Nanobody variants against bacterial ribosomal protein uS8

The target is bacterial small ribosomal subunit protein uS8: MVTDPIGDMLIQIKNAYLARKKTVILPHSKMKEYLAKILKAEGYLSDIHVNGEDPKHDLELHLVYNNSEPALTDLKRKSKPGLRVYVGAGSIPMVVGGMGVAILSTSKGIMTGREAKKLKIGGELLCEVW

Starting nanobody, numbered sequentially rather than by an antibody scheme: QWQLVESGGGLVQAGGSLRLSCTASGFTLSGNDVGWYRQTAGNEREWVAFIDEDDEPYYADSVKGRFTISRDNAKNTVYLQMNSLKPEDTAVYYCATRVTINGRRGIYWGQGTPVTVSS

Predicted structure:
């Protein structure tokens, strides 16, 4: 049993980049899919596929390399089972001076910190990516 | 072909001022995040200032009240006005932007401009 599915997803992406892999395949969930869509929009994934049939689906993530260099430098899991981290709109962190991305779970869905700040809402700080 | 080029660095006495420029060619800085960073030998690159897509500025605590970031869209340039310079401000200064170029979204860095502040 995975006690931190989001943390597991993030670690597998980081490890896949370190190993220079082209894809990562994970058990699907809606939360992972939403997180993956944000990573794609921010340039850390090139594509996302949901494979398989009910009740069993896989999430296939394609990694990004620019001139053979990974698009991802690092990531930090912030909110974890056993120690949740919540931030208000005014407390959303700037990741690597604004060049990275904070990702939040909010009442309006999973979104970037910049998006949440524009909506003037806070939420659970899931991770920071750069 | 794209470029992101810093200029305006040099040698200045403590208490003096410099204005750094970050100019893009081959893509537009307008509507995109732009940041200034600095690095001294043997240390990690440190964030200095940031201007977001809505032209809202942000500053590291060490430079608040002394540095001002601004954007000139007609020149496709972001500036860092550095006033009341201290020897601790000595570093190579880099600009960076997160933007989509030729279908690739990523962080694009300039080559840096050295700044030396003498006491």
């Amino acid at each position: 049993m995975v006690t931190d599915p989001i943390g597991d997803m993030l670690i597998q992406i980081k490890n896949a980049y370190l190993a220079r892999k082209k894809t990562v395949i994970l058990p699907h969930s809606k939360m992972k899919e939403y997180l993956a869509k944000i990573l794609k929009a921010e340039g850390y994934l090139s594509d996302i596929h949901v494979n398989g049939e009910d009740p069993k689906h896989d999430l296939e993530l394609h990694l990004v390399y620019n001139n053979s260099e990974p698009a991802l430098t690092d990531l930090k899991r912030k909110s974890k089972p056993g120690l949740r981290v919540y931030v208000g709109a005014g407390s959303i962190p700037m990741v690597v001076g604004g060049m990275g991305v904070a990702i939040l779970s909010t009442s309006k869905g999973i979104m970037t910190g910049r998006e949440a700040k524009k909506l003037k809402i806070g939420g659970e700080l899931l991770c920071e990516v750069w | 072909q794209w470029q992101l080029v810093e200029s305006g660095g040099g040698l200045v006495q403590a208490g003096g001022s410099l204005r750094l420029s970050c100019t893009a060619s081959g893509f537009t800085l307008s509507g995109n995040d732009v940041g200034w960073y600095r690095q001294t030998a043997g240390n990690e690159r440190e964030w200095v200032a940031f201007i977001d897509e809505d032209d809202e500025p942000y500053y590291a605590d060490s430079v608040k009240g002394r540095f001002t970031i601004s954007r000139d869209n007609a020149k496709n340039t972001v500036y860092l006005q550095m006033n009341s310079l201290k020897p601790e401000d000595t570093a190579v200064y880099y600009c960076a932007t997160r933007v989509t170029i030729n279908g690739r979204r990523g962080i694009y860095w300039g080559q840096g401009t050295p700044v030396t502040v003498s006491s």

All structures and binding effects here are computed, not measured.

Round 1 tests R105Y in the binder's CDR3, where Arg105 lies against the target's Glu42 and forms a salt bridge with it. In simulations of the complex, the variant binds less favorably than the starting design, which remains the parent. Tyr105 cannot be placed reliably. The likely cost is the positive charge that paired with the glutamate.

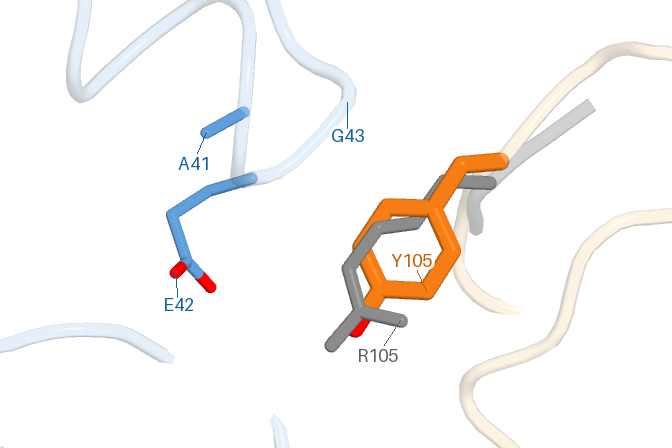
R105Y near target Ala41, Glu42 and Gly43, with the old side chain gray, the new one orange and target residues blue. Throughout, dashed lines are the polar contacts of just the one model drawn; a bond that most other predictions lack is treated as absent in the text.

Round 2 tests I107A in CDR3, where Ile107 rests on the target's Met99. The mutation appears strongly beneficial to predicted binding, and the variant becomes the parent. Ala107 still touches Met99, and the binder's Arg98 and Trp109 now pack there too. Binder Tyr37 settles against target Gly97, while Arg98 loses a hydrogen bond to target Tyr44. The smaller side chain probably lets its neighbors close around the methionine.

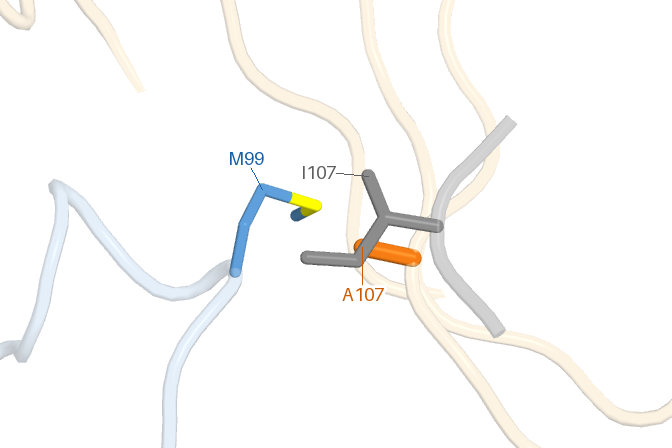
I107A beside target Met99.

Round 3 tests F50Y in CDR2, where Phe50 contacts the target's Met94, Gly98 and Met99. The computed call on binding is unfavorable, and the parent stays. Tyr50 keeps Met94 and Gly98 but trades Met99 for Gly97, and binder Arg105 comes near the like-charged target Arg114. The added hydroxyl may be hard to accommodate against this loop of methionines and glycines.

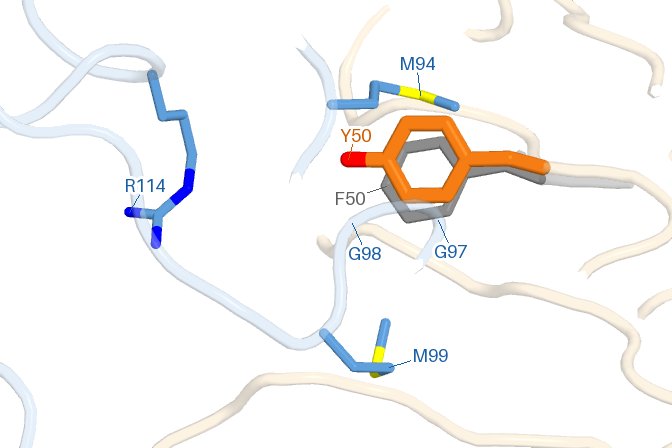
F50Y with target Met94, Gly97, Gly98, Met99 and Arg114.

Round 4 combines D33M/E53W/A96M. Asp33 in CDR1 forms a salt bridge with target Arg114, Glu53 in CDR2 pairs with target Arg114 and Lys118, and Ala96 in CDR3 touches target Met99. In simulations, the variant binds far less favorably than the parent and is dropped. Met33 lies on target Gly98 and Trp53 against the two basic residues, with the salt bridges gone. Met96 keeps Met99, but binder Phe50 and Ala107 lose it. Lost charge pairing and crowding are both plausible, and this round cannot separate them.

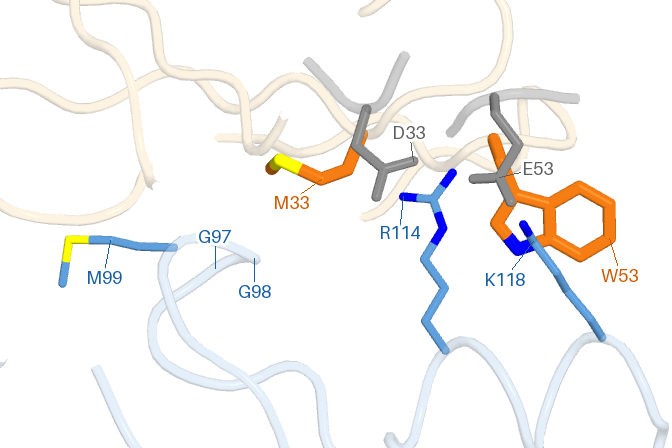
E53W and D33M with target Gly97, Gly98, Met99, Arg114 and Lys118.

Round 5 tests F50L, replacing the CDR2 ring that lies on target Met94, Gly98 and Met99. The mutation appears beneficial to modelled binding and joins I107A in the parent. Leu50 touches only Met94, so the contacts alone do not explain the gain. A smaller, more flexible hydrophobic side chain may fit beside the loop with less strain.

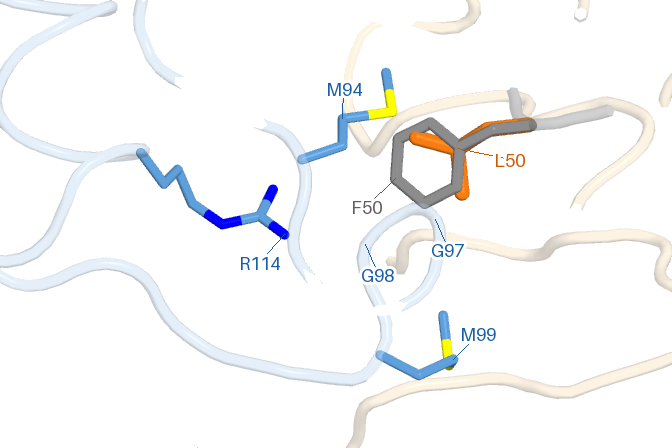
F50L with target Met94, Gly97, Gly98, Met99 and Arg114.

Round 6 tests A96Y at the CDR3 alanine that touches target Met99. The predicted effect on binding is strongly unfavorable, and the alanine stays. Tyr96 contacts Met99 and hydrogen bonds to the backbone of target Gly97, but the binder's framework Tyr37 loses both its hydrogen bond and its packing there. The new ring seems to displace a better-placed neighbor.

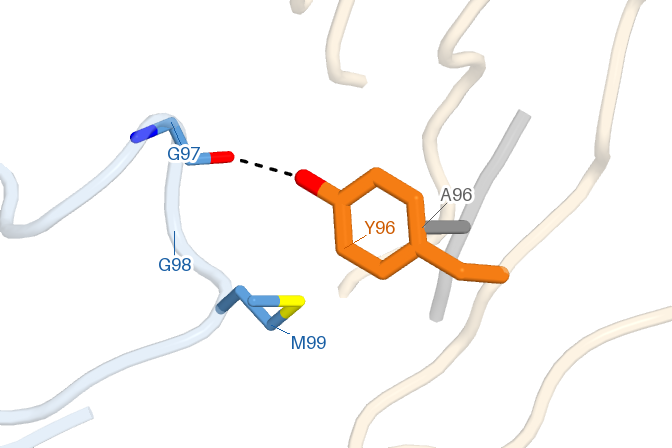
A96Y with target Gly97, Gly98 and Met99.

Round 7 tests T97S in CDR3, where Thr97 only grazes target Met99. In simulations, the variant binds about as favorably as the parent, which is retained. Ser97 makes the same marginal contact, suggesting that the threonine's methyl group contributes little.

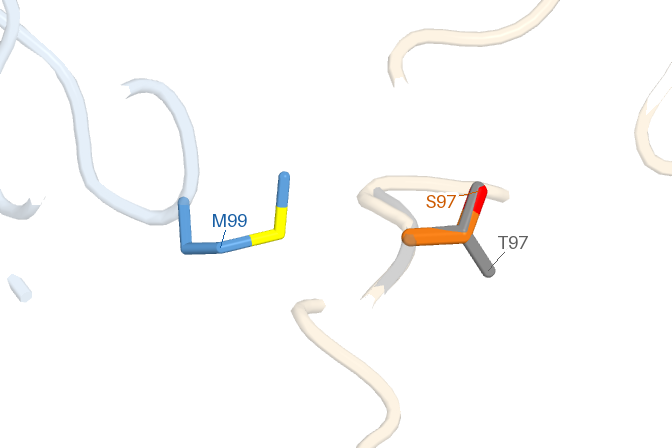
T97S near target Met99.

Round 8 combines D33Y/L50F/E56D. Asp33 pairs with target Arg114, Leu50 rests on target Met94, and Glu56 in CDR2 has no lasting contact. The set appears strongly detrimental to predicted binding and is not kept. Tyr33 exchanges the salt bridge for packing on target Gly98 and Met99 and a hydrogen bond to the Gly98 backbone. Phe50 touches Met94, and Asp56 remains unengaged. Binder Tyr37 and Tyr58 lose hydrogen bonds to target Val96 and Lys117, respectively. The missing charge and the added rings could each contribute.

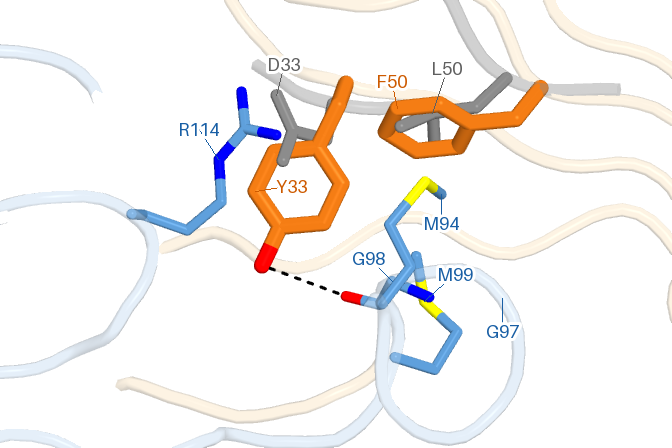
D33Y and L50F with target Met94, Gly97, Gly98, Met99 and Arg114.

Round 9 tests R105H. In this parent, Arg105 packs and pairs with target Glu42 while also lying near the like-charged target Arg114. The computed call on binding is strongly unfavorable, so the arginine stays. His105 makes a backbone-to-backbone hydrogen bond with target Gly43 but no salt bridge, and binder Arg98 comes off target Tyr44. Histidine is shorter and mostly neutral, so, like tyrosine, it probably cannot stand in as the partner of Glu42.

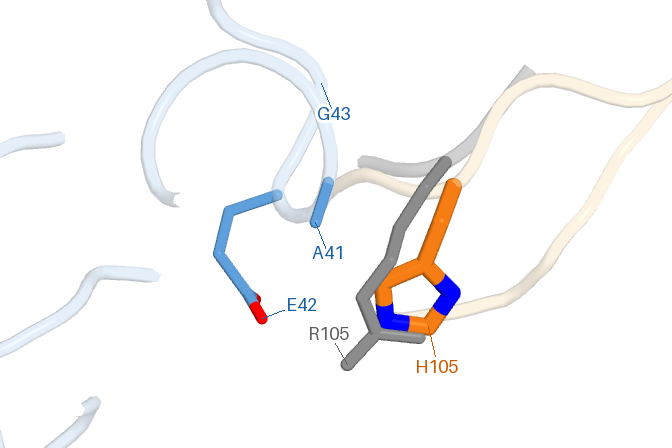
R105H near target Ala41, Glu42 and Gly43.

Round 10 tests E53R, reversing the CDR2 charge that pairs with target Arg114 and Lys118. In simulations, the variant binds far less favorably than the parent and is set aside. Arg53 lies against Arg114, and both salt bridges disappear. Replacing attraction with repulsion at this basic helix likely outweighs the hydrogen bond that binder Arg98 regains with target Tyr44.

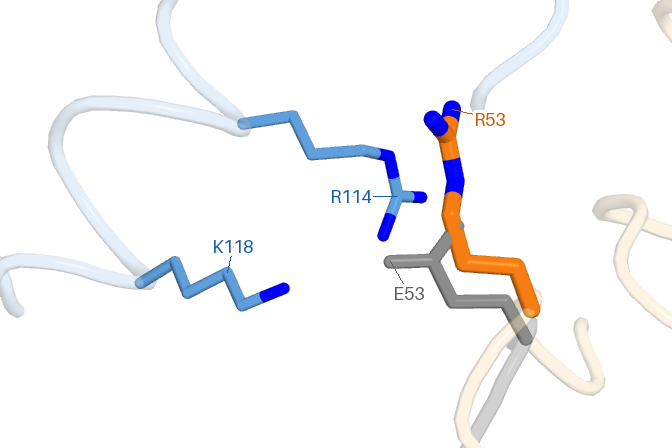
E53R with target Arg114 and Lys118.

Round 11 combines E53D/V99A/R104V. Glu53 bridges target Arg114 and Lys118, while in CDR3 Val99 has no persistent contact and Arg104 hydrogen bonds to target Asn66. The set appears beneficial to predicted binding, and all three mutations enter the parent. Asp53 keeps both salt bridges, Ala99 stays unengaged, and Val104 only brushes Asn66. Binder Asp52 and Asp54 now also pair with Arg114, and Asp52 packs against it. The shorter acid may let these carboxylates gather around the arginine, though no single mutation can be credited.

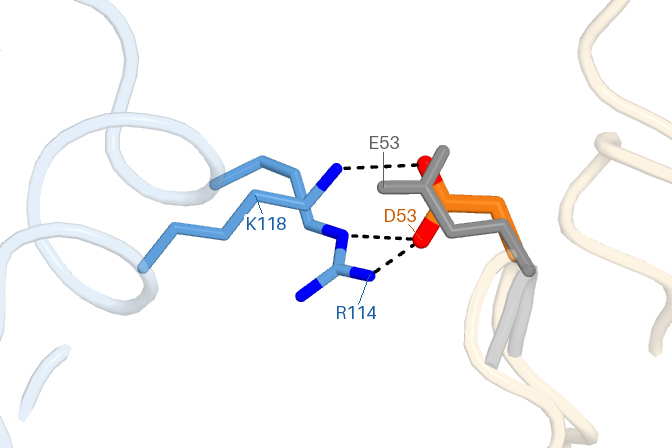
E53D with target Arg114 and Lys118.

Round 12 combines G35T/V104I/A107P. Gly35 in CDR1 grazes target Met99, Val104 grazes target Asn66, and Ala107 sits against Met99. The computed call on binding is strongly unfavorable, and the parent is unchanged. Thr35 hydrogen bonds to the backbone of target Gly97, while binder Tyr37 loses that bond. Ile104 and Pro107 keep their predecessors' contacts, but binder Trp109 leaves Met99 and binder Asp54 stops pairing with target Arg114. Added bulk at 35 or 107 may disturb the fit around the target loop.

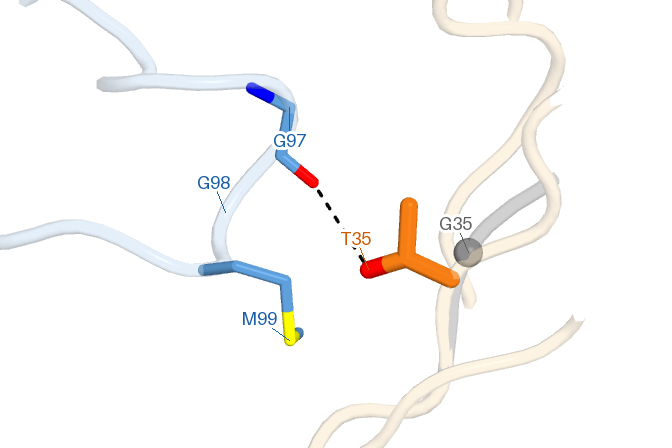
G35T with target Gly97, Gly98 and Met99.

Round 13 combines D53W/T97F/V104Q. Asp53 pairs with target Arg114 and Lys118, while Thr97 and Val104 lightly touch target Met99 and Asn66, respectively. In simulations, the variant binds far less favorably than the parent and is dropped. Trp53 lies on both basic side chains without balancing their charge, and Phe97 and Gln104 hardly reach the target. Binder Asp52 loses Arg114, and binder Tyr37 loses its bond to target Val96. Disruption of the acidic cluster is a likely cause, though it is not isolated here.

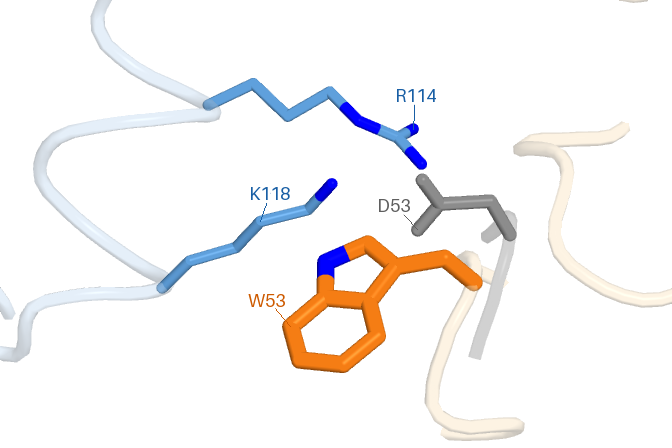
D53W with target Arg114 and Lys118.

Round 14 tests L50F alone, restoring the starting residue where Leu50 touches target Met94. The mutation appears detrimental to modelled binding, and leucine stays. Phe50 adds contacts with target Gly97 and Gly98, but binder Tyr37 loses its hydrogen bond to target Val96 and binder Asp54 its salt bridge to target Arg114. This agrees with round 5: the ring touches more of the loop, yet seems to make the overall fit poorer.

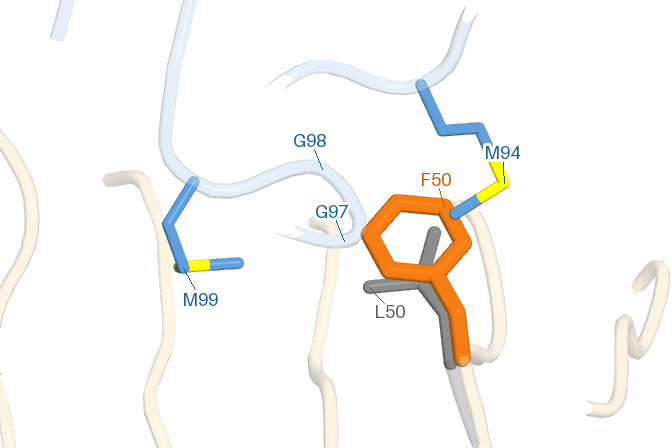
L50F with target Met94, Gly97, Gly98 and Met99.

Round 15 tests A96W, where the alanine's methyl group meets target Met99. The predicted effect on binding is strongly unfavorable, and the mutation is not kept. Trp96 contacts target Gly98 and Met99, and binder Trp47 gains a hydrogen bond to the backbone of target Gly97. However, binder Tyr37 no longer packs against Gly97, and binder Asp54 loses target Arg114. As with tyrosine, the site seems too tight for a ring.

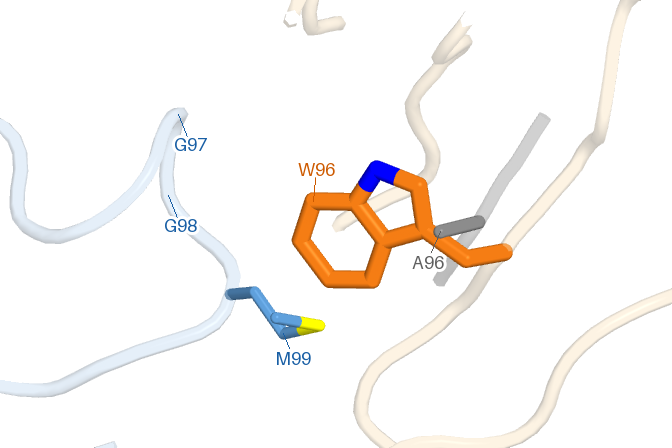
A96W with target Gly97, Gly98 and Met99.

Round 16 tests V104S in CDR3, where Val104 just reaches target Asn66. In simulations, the variant binds about as favorably as the parent, so valine is retained. Ser104 has no stable contact, and binder Arg98 picks up packing on target Val101. Position 104 probably lies too far toward the rim for this swap to matter.

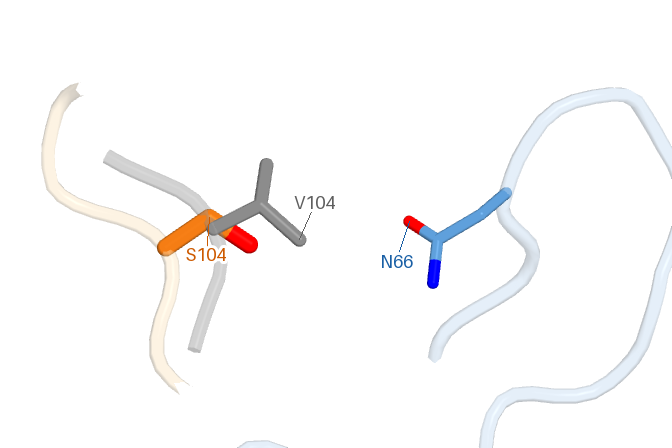
V104S near target Asn66.

Round 17 combines D53W/A96V/A107V. Asp53 bridges target Arg114 and Lys118, and both alanines touch target Met99. The set appears detrimental to predicted binding, and the parent stays. Trp53 replaces the salt bridges with packing, and both valines contact Met99, while binder Tyr37 loses its hold on target Gly97 and Met99. New links from binder Asp52 to target Lys117 and from the binder's Gly31 backbone to Arg114 may partly offset the lost charge and added bulk.

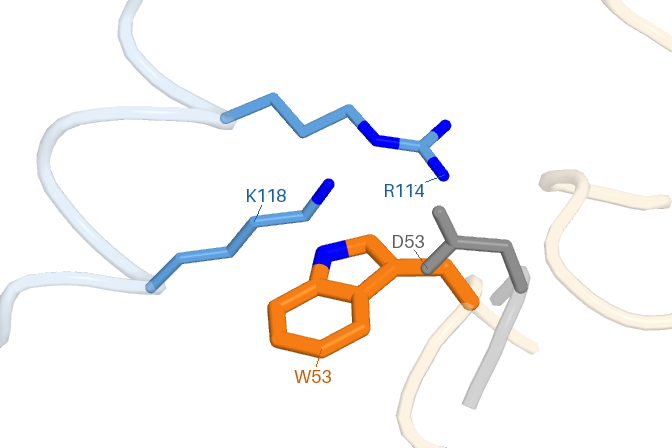
D53W beside target Arg114 and Lys118.

Round 18 tests A107V alone, at the CDR3 alanine resting on target Met99. The computed call on binding is strongly unfavorable, and alanine stays. Val107 still touches Met99, but binder Trp109 no longer does, mirroring round 2 and suggesting that a branched side chain gets in its way. The triple variant of round 17 keeps that contact and is penalized less, so these effects do not seem simply additive.

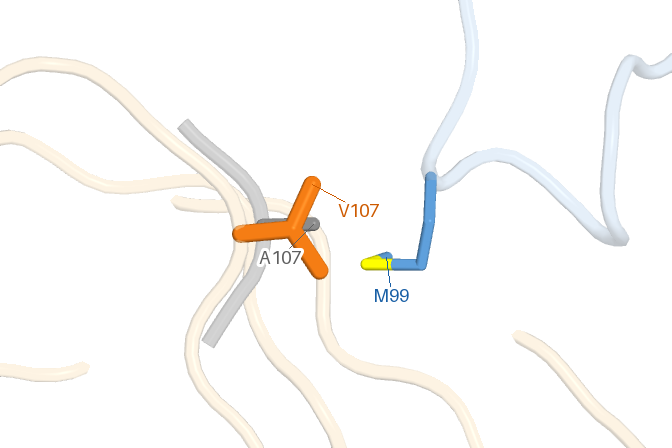
A107V beside target Met99.

The best design overall is the parent from round 11, carrying F50L/E53D/V99A/R104V/I107A. It is predicted to bind far more favorably than the start, and its interface is modelled with confidence.

Final sequence: QWQLVESGGGLVQAGGSLRLSCTASGFTLSGNDVGWYRQTAGNEREWVALIDDDDEPYYADSVKGRFTISRDNAKNTVYLQMNSLKPEDTAVYYCATRATINGVRGAYWGQGTPVTVSS

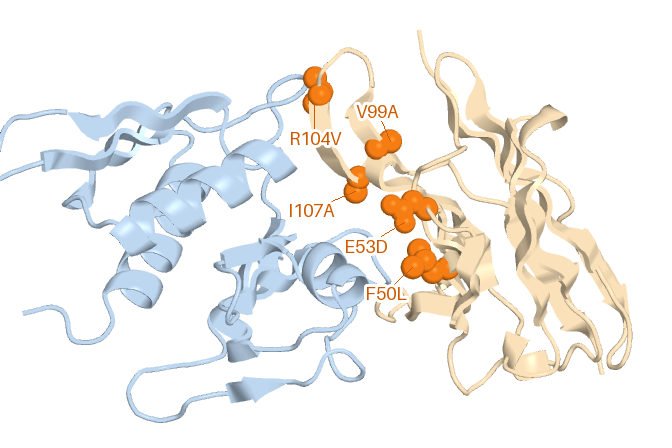
The final complex, with the target pale blue, the binder pale orange and side chains that differ from the start as orange spheres.

The predictions favor a binder that fits closely around the target loop from Met94 to Met99. Binder Tyr37 hydrogen bonds to the loop's backbone at Val96 and Gly97, and joins binder Ala96, Arg98, Ala107 and Trp109 around Met99. Binder Trp47, Leu50 and Tyr58 cover Met94. Among the residues tried, alanine is preferred at 96 and 107, and leucine at 50.

They also favor matched charges beside this core: the binder's Asp52, Asp53 and Asp54 facing target Arg114, with Asp53 also reaching Lys118, and the binder's Arg98 and Arg105 facing target Glu42. Binder positions 97 and 104 tolerate serine. The changes to avoid, by these predictions, are rings at 50 or 96, branched side chains at 107, a positive charge at 53 and loss of the arginine at 105. Uncharged replacements of the acids at 33 and 53 also fare poorly, though they are tested only in combination.